User: The target is the SGNH hydrolase-type esterase domain-containing protein from Bacillota, and the binder is a 77-residue minibinder. Nothing here has been tested at the bench: the structures are models, and every effect on binding is a prediction.
Target sequence: MRILCIGDSNTWGFDPCNGLRQENRWTKLLGQMRPKDEIIEEGMCGRTFAFEDPTCVGRCGLDSLPMLLMSHDPIDLVIVMLGTNDLKSLFHARAKAIARGARAFIREIRNPYMYRYSVPKILIIAPILLGEKIAEQEGICGDFDKESLIQSCHLGEEIEMICKEYDTAFLDAAQFANASSLDQVHMDEENHKKLSKAINDKIEKMKD
Starting binder sequence: GMSDEEFEEVVEEAFEEVVEEGVENDLSEEEVFDRLLEVLAEAEEENPELYEKNRNQLQRKMVRALFRFLPRMEAKR

Modelled complex:
């Protein structure tokens, strides 16, 4: 299978210890567990579902989605893990509004106009929770507040409701992996490993 | 050692105590939320490994406890 993995810094593999890219990120580990599959990595730090970020051009996931789909056609499965950056205080967004971005993604991925080959299957992954100390963070993780923490706790259920409405495969990453206590946003190597195993198991259950 | 279920139950009881005290003492939503966050900090200090394993579930329960607080203040009238 050709599997396109669309995500943010937790898919790119941002290391909470040093800000560099982790080698043992969940997409790489997934590829090691699935040697007959091709894992196409499209993680980008700061990516949102549908919100335009006025502080950094190119972060709106929905705007880049047609290019990602058309550039990698043929695709058998699209995996999407987004929503964490949509929680930034800048956006003042509630979980329900953020989850509508997942709806937009599902609709665009299912648009046959994107492909010369078959329309891919979809797995939507609700992202891990922000850590409980997120409002205390500064620097690159200082863009979240207490409201971000509250909405992070609702986001999984809102995305799940969208997936049920659109008959789309869903995984709640928060059941398997945590944000690092170092920065309250990003997974460490152990949590990338736990998530990769959960994703692999989910892909196996999706086979006809 | 304490099981995951026993640990979660202890923390949930502490959340309920915060909510009960908040209602009784007319605390603000922010004051109750800060005290709920203190419960998590104490749970982490007392049982770091169990906390890490159950962290996401405890955070979700904390937020649910906060959202139970407001209707109980209304019912107090």
């Amino acid at each position: 299978m050709r599997i396109l993995c669309i995500g943010d810094s937790n898919t790119w593999g941002f290391d909470p210890c040093n800000g560099l890219r982790q080698e043992n990120r969940w997409t790489k580990l997934l590829g090691q567990m699935r040697p007959k599959d091709e894992i196409i990595e499209e993680g980008m730090c700061g990516r949102t579902f549908a919100f335009e970020d006025p502080t950094c051009v190119g972060r709106c996931g929905l705007d880049s989605l047609p290019m990602l789909l058309m550039s990698h056609d043929p695709i058998d499965l699209v995996i999407v893990m987004l929503g964490t950056n949509d929680l930034k205080s800048l956006f003042h967004a509630r979980a329900k509004a953020i989850a509508r971005g997942a709806r937009a993604f599902i609709r665009e991925i299912r648009n046959p106009y994107m492909y010369r080959y078959s329309v891919p299957k979809i797995l939507i992954i609700a992202p891990i929770l922000l850590g409980e100390k997120i409002a205390e963070q500064e620097g690159i993780c200082g863009d979240f507040d207490k409201e971000s923490l509250i909405q992070s706790c609702h986001l999984g259920e809102e995305i799940e409701m969208i997936c049920k409405e659109y008959d789309t495969a869903f995984l709640d990453a928060a059941q398997f992996a945590n944000a690092s206590s170092l920065d309250q946003v990003h997974m460490d190597e152990e949590n990338h490993k736990k998530l990769s195993k959960a994703i692999n198991d989910k892909i196996e259950k999706m086979k006809d | 050692g304490m099981s995951d279920e026993e640990f979660e139950e202890v923390v949930e009881e502490a959340f309920e105590e915060v909510v009960e005290e908040g209602v009784e003492n007319d605390l603000s939503e922010e004051e109750v939320f800060d005290r709920l966050l203190e419960v998590l900090a104490e749970a982490e200090e007392e049982n770091p490994e169990l906390y890490e394993k159950n962290r996401n579930q405890l955070q979700r329960k904390m937020v649910r406890a906060l959202f139970r607080f407001l209707p109980r203040m209304e019912a107090k009238r």
The first variant is L37N + E44G, with both substitutions in the binder's helix 2. How does it fare?

Model: It is predicted to bind much worse than the starting design, which therefore remains the working design. There, the binder's L37 only grazes the target's E132 and L149, while E44 forms a salt bridge with the target's K133 despite sitting near the like-charged E132. The variant has no reliably modelled placement on the target, so its new contacts can't be read. Glycine has no side chain to carry E44's charge, which may contribute, but the pair doesn't show how much each substitution matters.

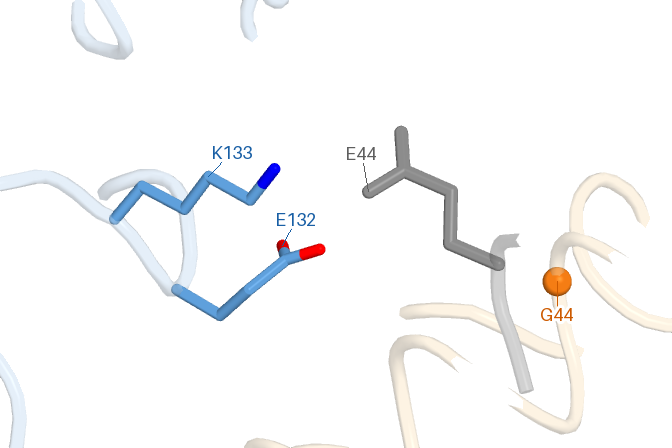
Close-up of E44G, with the old side chain in gray, the new one in orange and the target's E132 and K133 in blue. In every panel, a dashed line is a polar contact in that particular model; the text follows the consensus of the predictions, so the two can differ.

User: Next is E30S + L37R, again both in helix 2. What happens when a charge is removed at one position and added at the other?

Model: Together, these substitutions are predicted to impair binding severely, and the working design doesn't change. In it, E30 makes a salt bridge with the target's K146, and L37 has its slight contact with E132 and L149. Serine is uncharged and can't keep that salt bridge, a plausible part of the loss. Arginine's share is unknown, because the two changes came together and the model again offers no trustworthy pose.

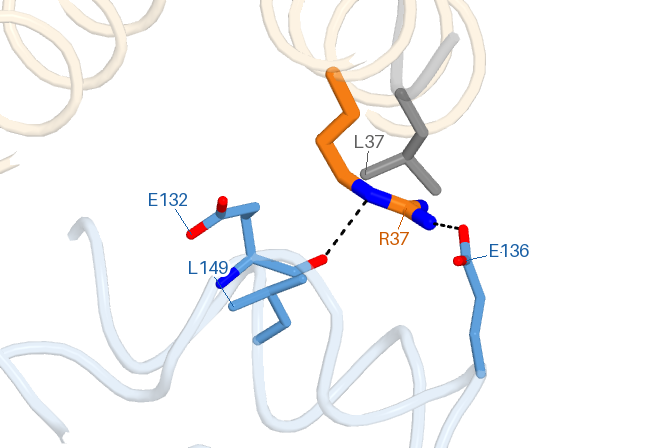
Close-up of L37R, with the target's E132, E136 and L149 drawn.

User: What if position 30 keeps its negative charge but gets a shorter side chain, as in E30D alone?

Model: That is predicted to be harmless, with binding about the same, so the variant isn't carried forward. D30 still forms the salt bridge with the target's K146. The likely reason for the tolerance is that the acidic charge is kept. Elsewhere, the binder's R60 loses its contact with the target's C153, but the overall prediction hardly moves.

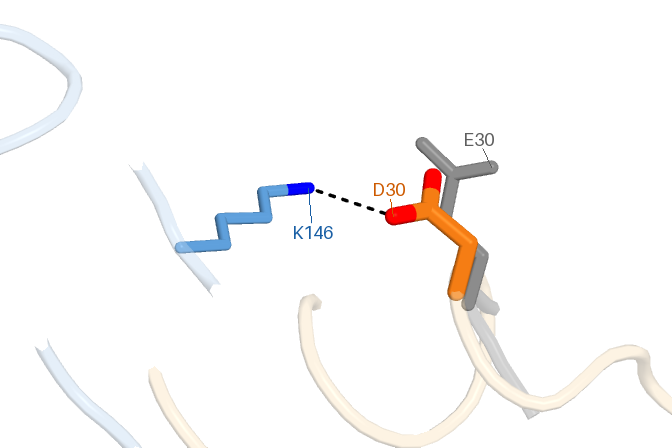
Close-up of E30D beside the target's K146.

User: Now E44A by itself. Position 44 is near both a positive and a negative residue of the target, so which matters more?

Model: The variant is predicted to bind worse, and the working design keeps E44. The glutamate pairs with the target's K133 but also lies close to E132, which has the same charge. Alanine escapes that repulsion but gives up the salt bridge, and it has no lasting contact with the target. The result suggests that, for this swap, losing the attraction costs more than losing the repulsion gains.

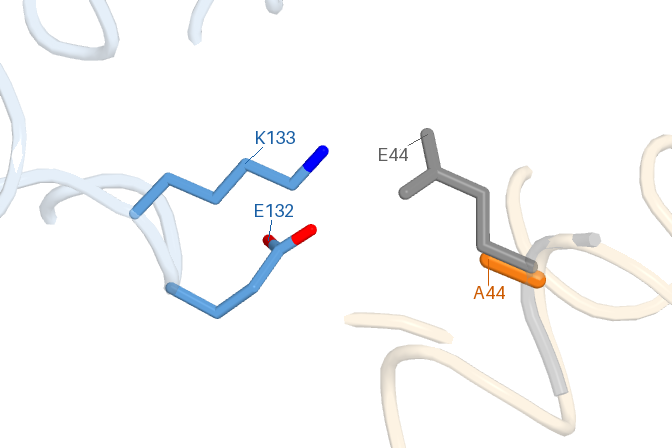
Close-up of E44A, with the target's E132 and K133 drawn.

User: The next variant is L27M, in the loop before helix 2. Does exchanging one hydrophobic side chain for another matter there?

Model: It is predicted to be harmless: binding stays about the same, and L27 stays in the working design. Neither leucine nor methionine has a lasting contact with the target, which fits the small effect. The model does lose some packing in helix 3, where R55 no longer rests against the target's N178, N56 against A174 or R60 against C153. The contacts don't explain why those losses leave the prediction nearly level.

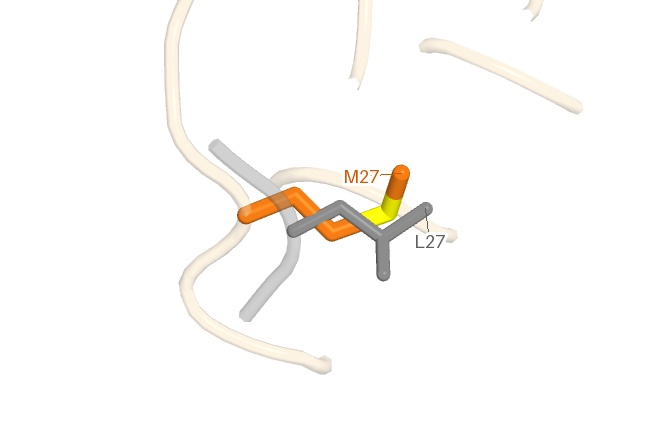
Close-up of L27M, where no target residue is close enough to be drawn.

User: What about S28T, one residue further along the same loop?

Model: Binding is predicted to be essentially unchanged, so the working design stays put. S28 has no steady contact with the target, and neither does T28. Threonine keeps the hydroxyl group and adds only a little bulk, a modest change at a position that appears to lie outside the interface.

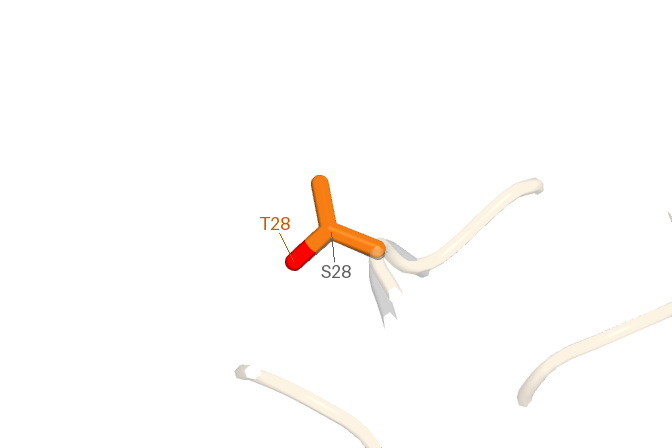
Close-up of S28T, where no target residue is close enough to be drawn.

User: E17A removes a charge from helix 1. Does the target notice?

Model: Apparently not: the substitution is predicted to be harmless, with no gain to carry forward. Neither E17 nor A17 keeps a contact with the target. With no partner for E17's charge in the modelled interface, removing it would be expected to matter little.

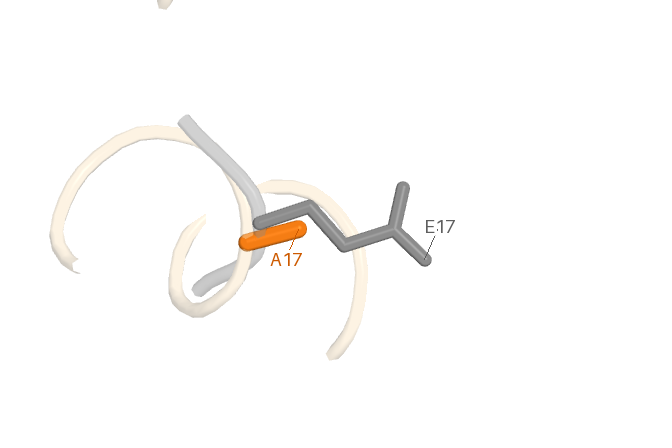
Close-up of E17A, where no target residue is close enough to be drawn.

User: Helix 3 is next, with R55Y + Q59G. What does this pair do?

Model: It is predicted to bind much worse, so R55 and Q59 both stay. In the working design, R55 forms a salt bridge with the target's E132, rests against N178, and hydrogen-bonds to Q184 and the backbone of A179. Q59 lies against E132 and hydrogen-bonds to the backbone of L130 and E132. Tyrosine lacks arginine's positive charge and glycine has no side chain, so the loss of these contacts is a reasonable explanation. The variant's own pose is too uncertain to check it, and the pair can't be separated.

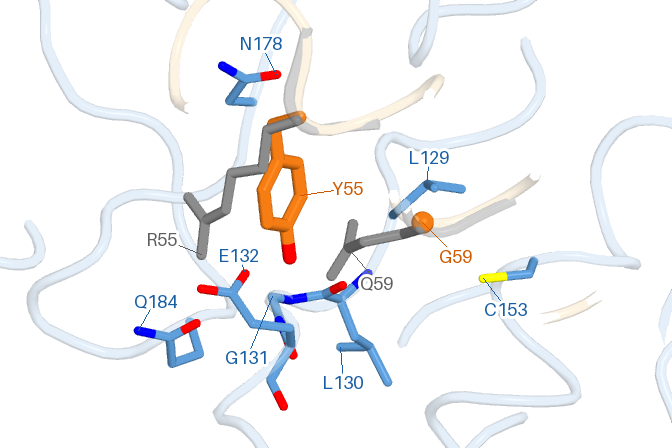
Close-up of R55Y and Q59G, with the variant laid onto the earlier design's pose and the target's L129, L130, G131, E132, C153, N178 and Q184 drawn.

User: E52A also takes a polar side chain out of helix 3. Is that as costly?

Model: No, it is predicted to be harmless, leaving binding about the same and the working design as it was. E52 contacts the target's N178 twice, with one hydrogen bond from its side chain and another from its backbone. Alanine loses the first and keeps the second. The surviving backbone bond may be why so little changes.

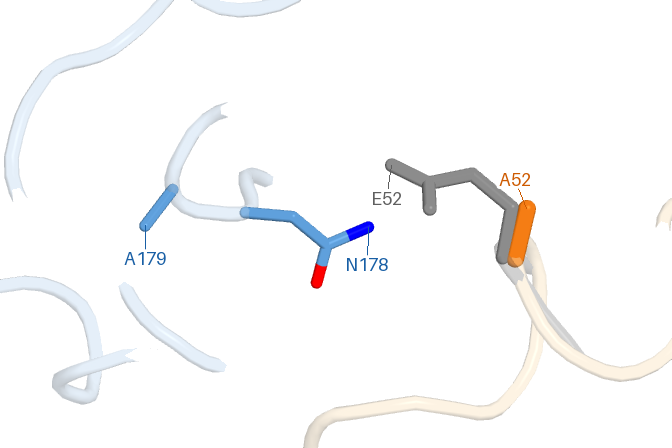
Close-up of E52A, with the target's N178 and A179 drawn.

User: Then V10A + Y51I, one substitution in helix 1 and one in helix 3. Can isoleucine stand in for tyrosine?

Model: The variant is predicted to bind worse, and the working design retains V10 and Y51. Position 10 has no steady contact with the target before or after. Y51 lies against the target's E132 and hydrogen-bonds to it, whereas I51 makes no lasting contact. R55's hydrogen bond to Q184 also disappears. The lost contacts at position 51 are the likelier cause, though V10A was not tried separately.

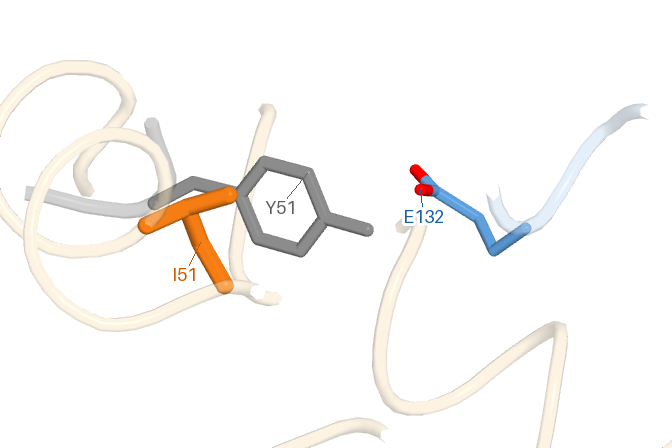
Close-up of Y51I beside the target's E132.

User: V63F, in helix 3, puts a larger hydrophobic side chain in place of a small one. Does the added surface help?

Model: It is predicted to be very harmful, so valine stays. V63 nestles against the target's I150, C153 and H154. Phenylalanine is much bulkier, and it may simply not fit where valine does. That remains an inference, because the model can't place this variant with confidence.

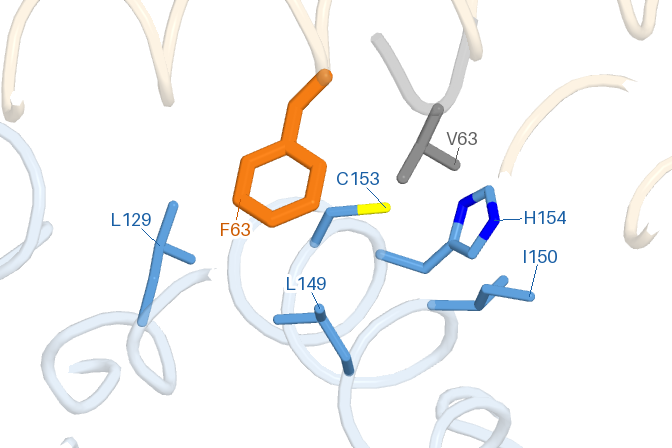
Close-up of V63F, with the target's L129, L149, I150, C153 and H154 drawn.

User: Back in helix 2, L37F + E44D keeps position 37 hydrophobic and position 44 acidic. Is that gentler?

Model: Even so, it is predicted to impair binding severely, and the working design is unchanged. L37 has only its marginal contact with the target's E132 and L149, and E44 has its salt bridge with K133. D44 keeps the charge, so charge loss can't explain this result. Phenylalanine's extra bulk at position 37 is a possible cause, but the pair doesn't isolate it, and there is no dependable pose to consult.

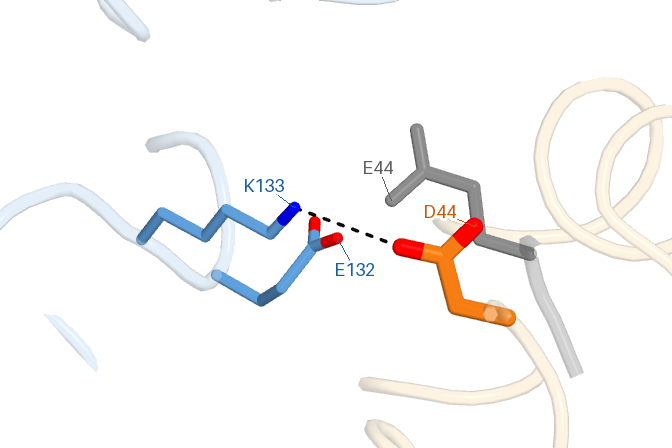
Close-up of E44D, with the target's E132 and K133 drawn.

User: The next variant, E44R + R55K, reverses the charge at position 44 and keeps it at position 55. Where does that leave binding?

Model: About where it was: the pair is predicted to be harmless, and neither substitution is adopted. R44 now forms a salt bridge with the target's E132 but sits near the like-charged K133, a mirror image of E44's situation. K55 keeps the salt bridge with E132 and the contact with N178, but loses the hydrogen bonds to Q184 and the backbone of A179. Retained charge pairing may explain the level result, though a gain at one position could be hiding a loss at the other.

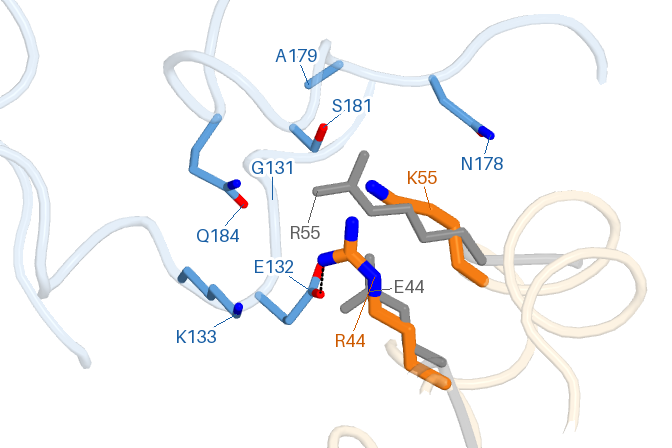
Close-up of R55K and E44R, with the target's G131, E132, K133, N178, A179, S181 and Q184 drawn.

User: Near the end of helix 3, F67E swaps a large aromatic side chain for an acidic one. Does the target accept that?

Model: Yes, this variant is predicted to bind better, and it becomes the working design. F67 rests against the target's I150. E67 instead lies against H154 and hydrogen-bonds to it, so a polar side chain with a polar partner is a likely source of the gain. The model also shows F33 reaching the target's L149 and the binder's R64 forming a salt bridge with E157.

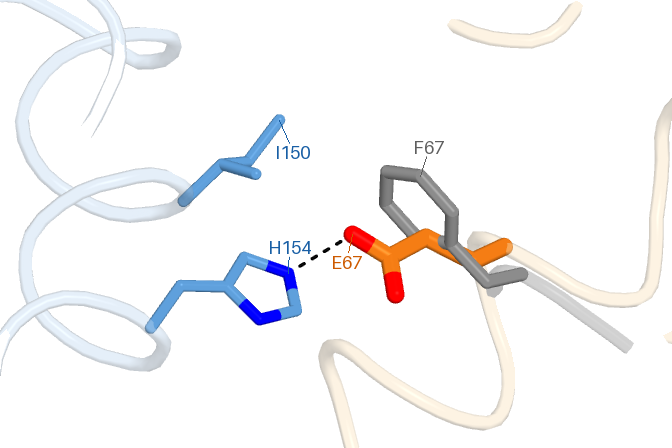
Close-up of F67E, with the target's I150 and H154 drawn.

User: With E67 in place, the next variant is Y51F + Q59L. Both substitutions make helix 3 less polar. What is the effect?

Model: Together they are predicted to improve binding, so both join E67 in the working design. F51 gives up tyrosine's hydrogen bond to the target's E132 but still lies against that residue. L59 loses the hydrogen bonds to the backbone of L130 and E132, keeps its contact with E132 and adds one with L129. Leucine's hydrophobic contact with L129 may help, but the two substitutions can't be credited separately.

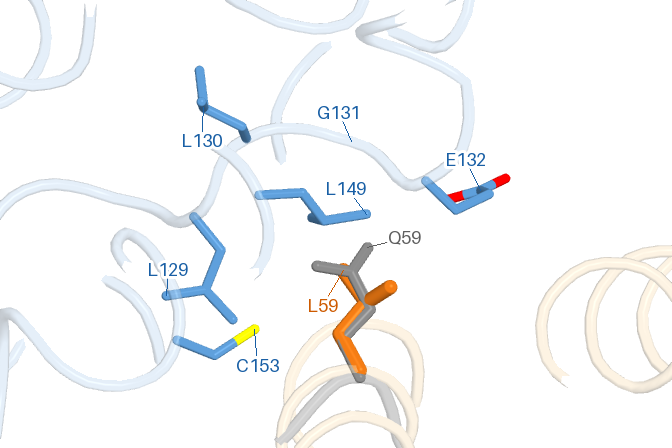
Close-up of Q59L, with the target's L129, L130, G131, E132, L149 and C153 drawn.

User: That was the last variant. Which design comes out best overall?

Model: The best is the current working design, which carries F67E, Y51F and Q59L. It is predicted to bind far better than the starting design, and its modelled interface is confident.
Final binder sequence: GMSDEEFEEVVEEAFEEVVEEGVENDLSEEEVFDRLLEVLAEAEEENPELFEKNRNQLLRKMVRALERFLPRMEAKR

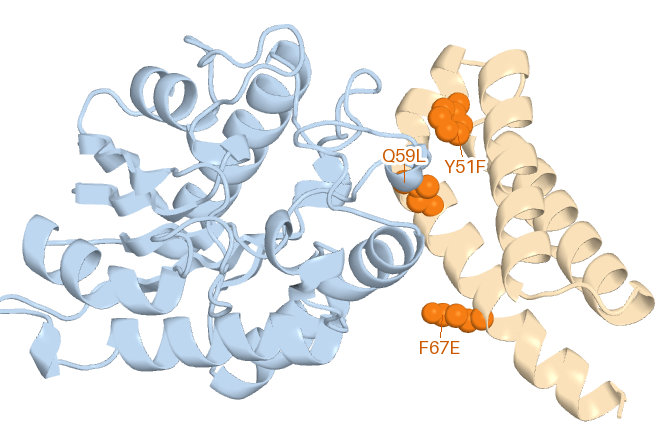
The whole final complex, with the target in pale blue, the binder in pale orange and the side chains that differ from the start as orange spheres.

User: So what does this target want from a binder?

Model: The predictions favor a binder that presents helices 2 and 3, with charges matched to the target and hydrophobic side chains of the right size.

In helix 2, an acidic residue at position 30 suits the target's K146: aspartate is tolerated, while serine appears only in a harmful pair. D34 also pairs with K146, and F33 covers K146, L149 and I150, but neither was varied. Position 44 favors a charged side chain over alanine, although arginine was tried only alongside R55K. Leucine is the safest choice at position 37, since all three variants that changed it are predicted to do much worse, each with a second substitution involved.

In helix 3, position 51 favors an aromatic ring against E132, and phenylalanine is acceptable in the final combination. Position 55 favors a positive charge facing E132. Position 59 accepts leucine, at least together with F51, while glycine belongs to a harmful pair. Position 63 calls for a small hydrophobic residue such as valine, not phenylalanine. At position 67, glutamate facing H154 is favored over phenylalanine. N56 and R60 have many contacts, including R60's salt bridge with D172, so keeping them is prudent, though untested.

The side chain at position 52 matters little, and so do the changes tried at positions 17, 27 and 28, away from the interface. What to avoid is stripping charge from positions 30, 44 or 55, or forcing bulk into position 63.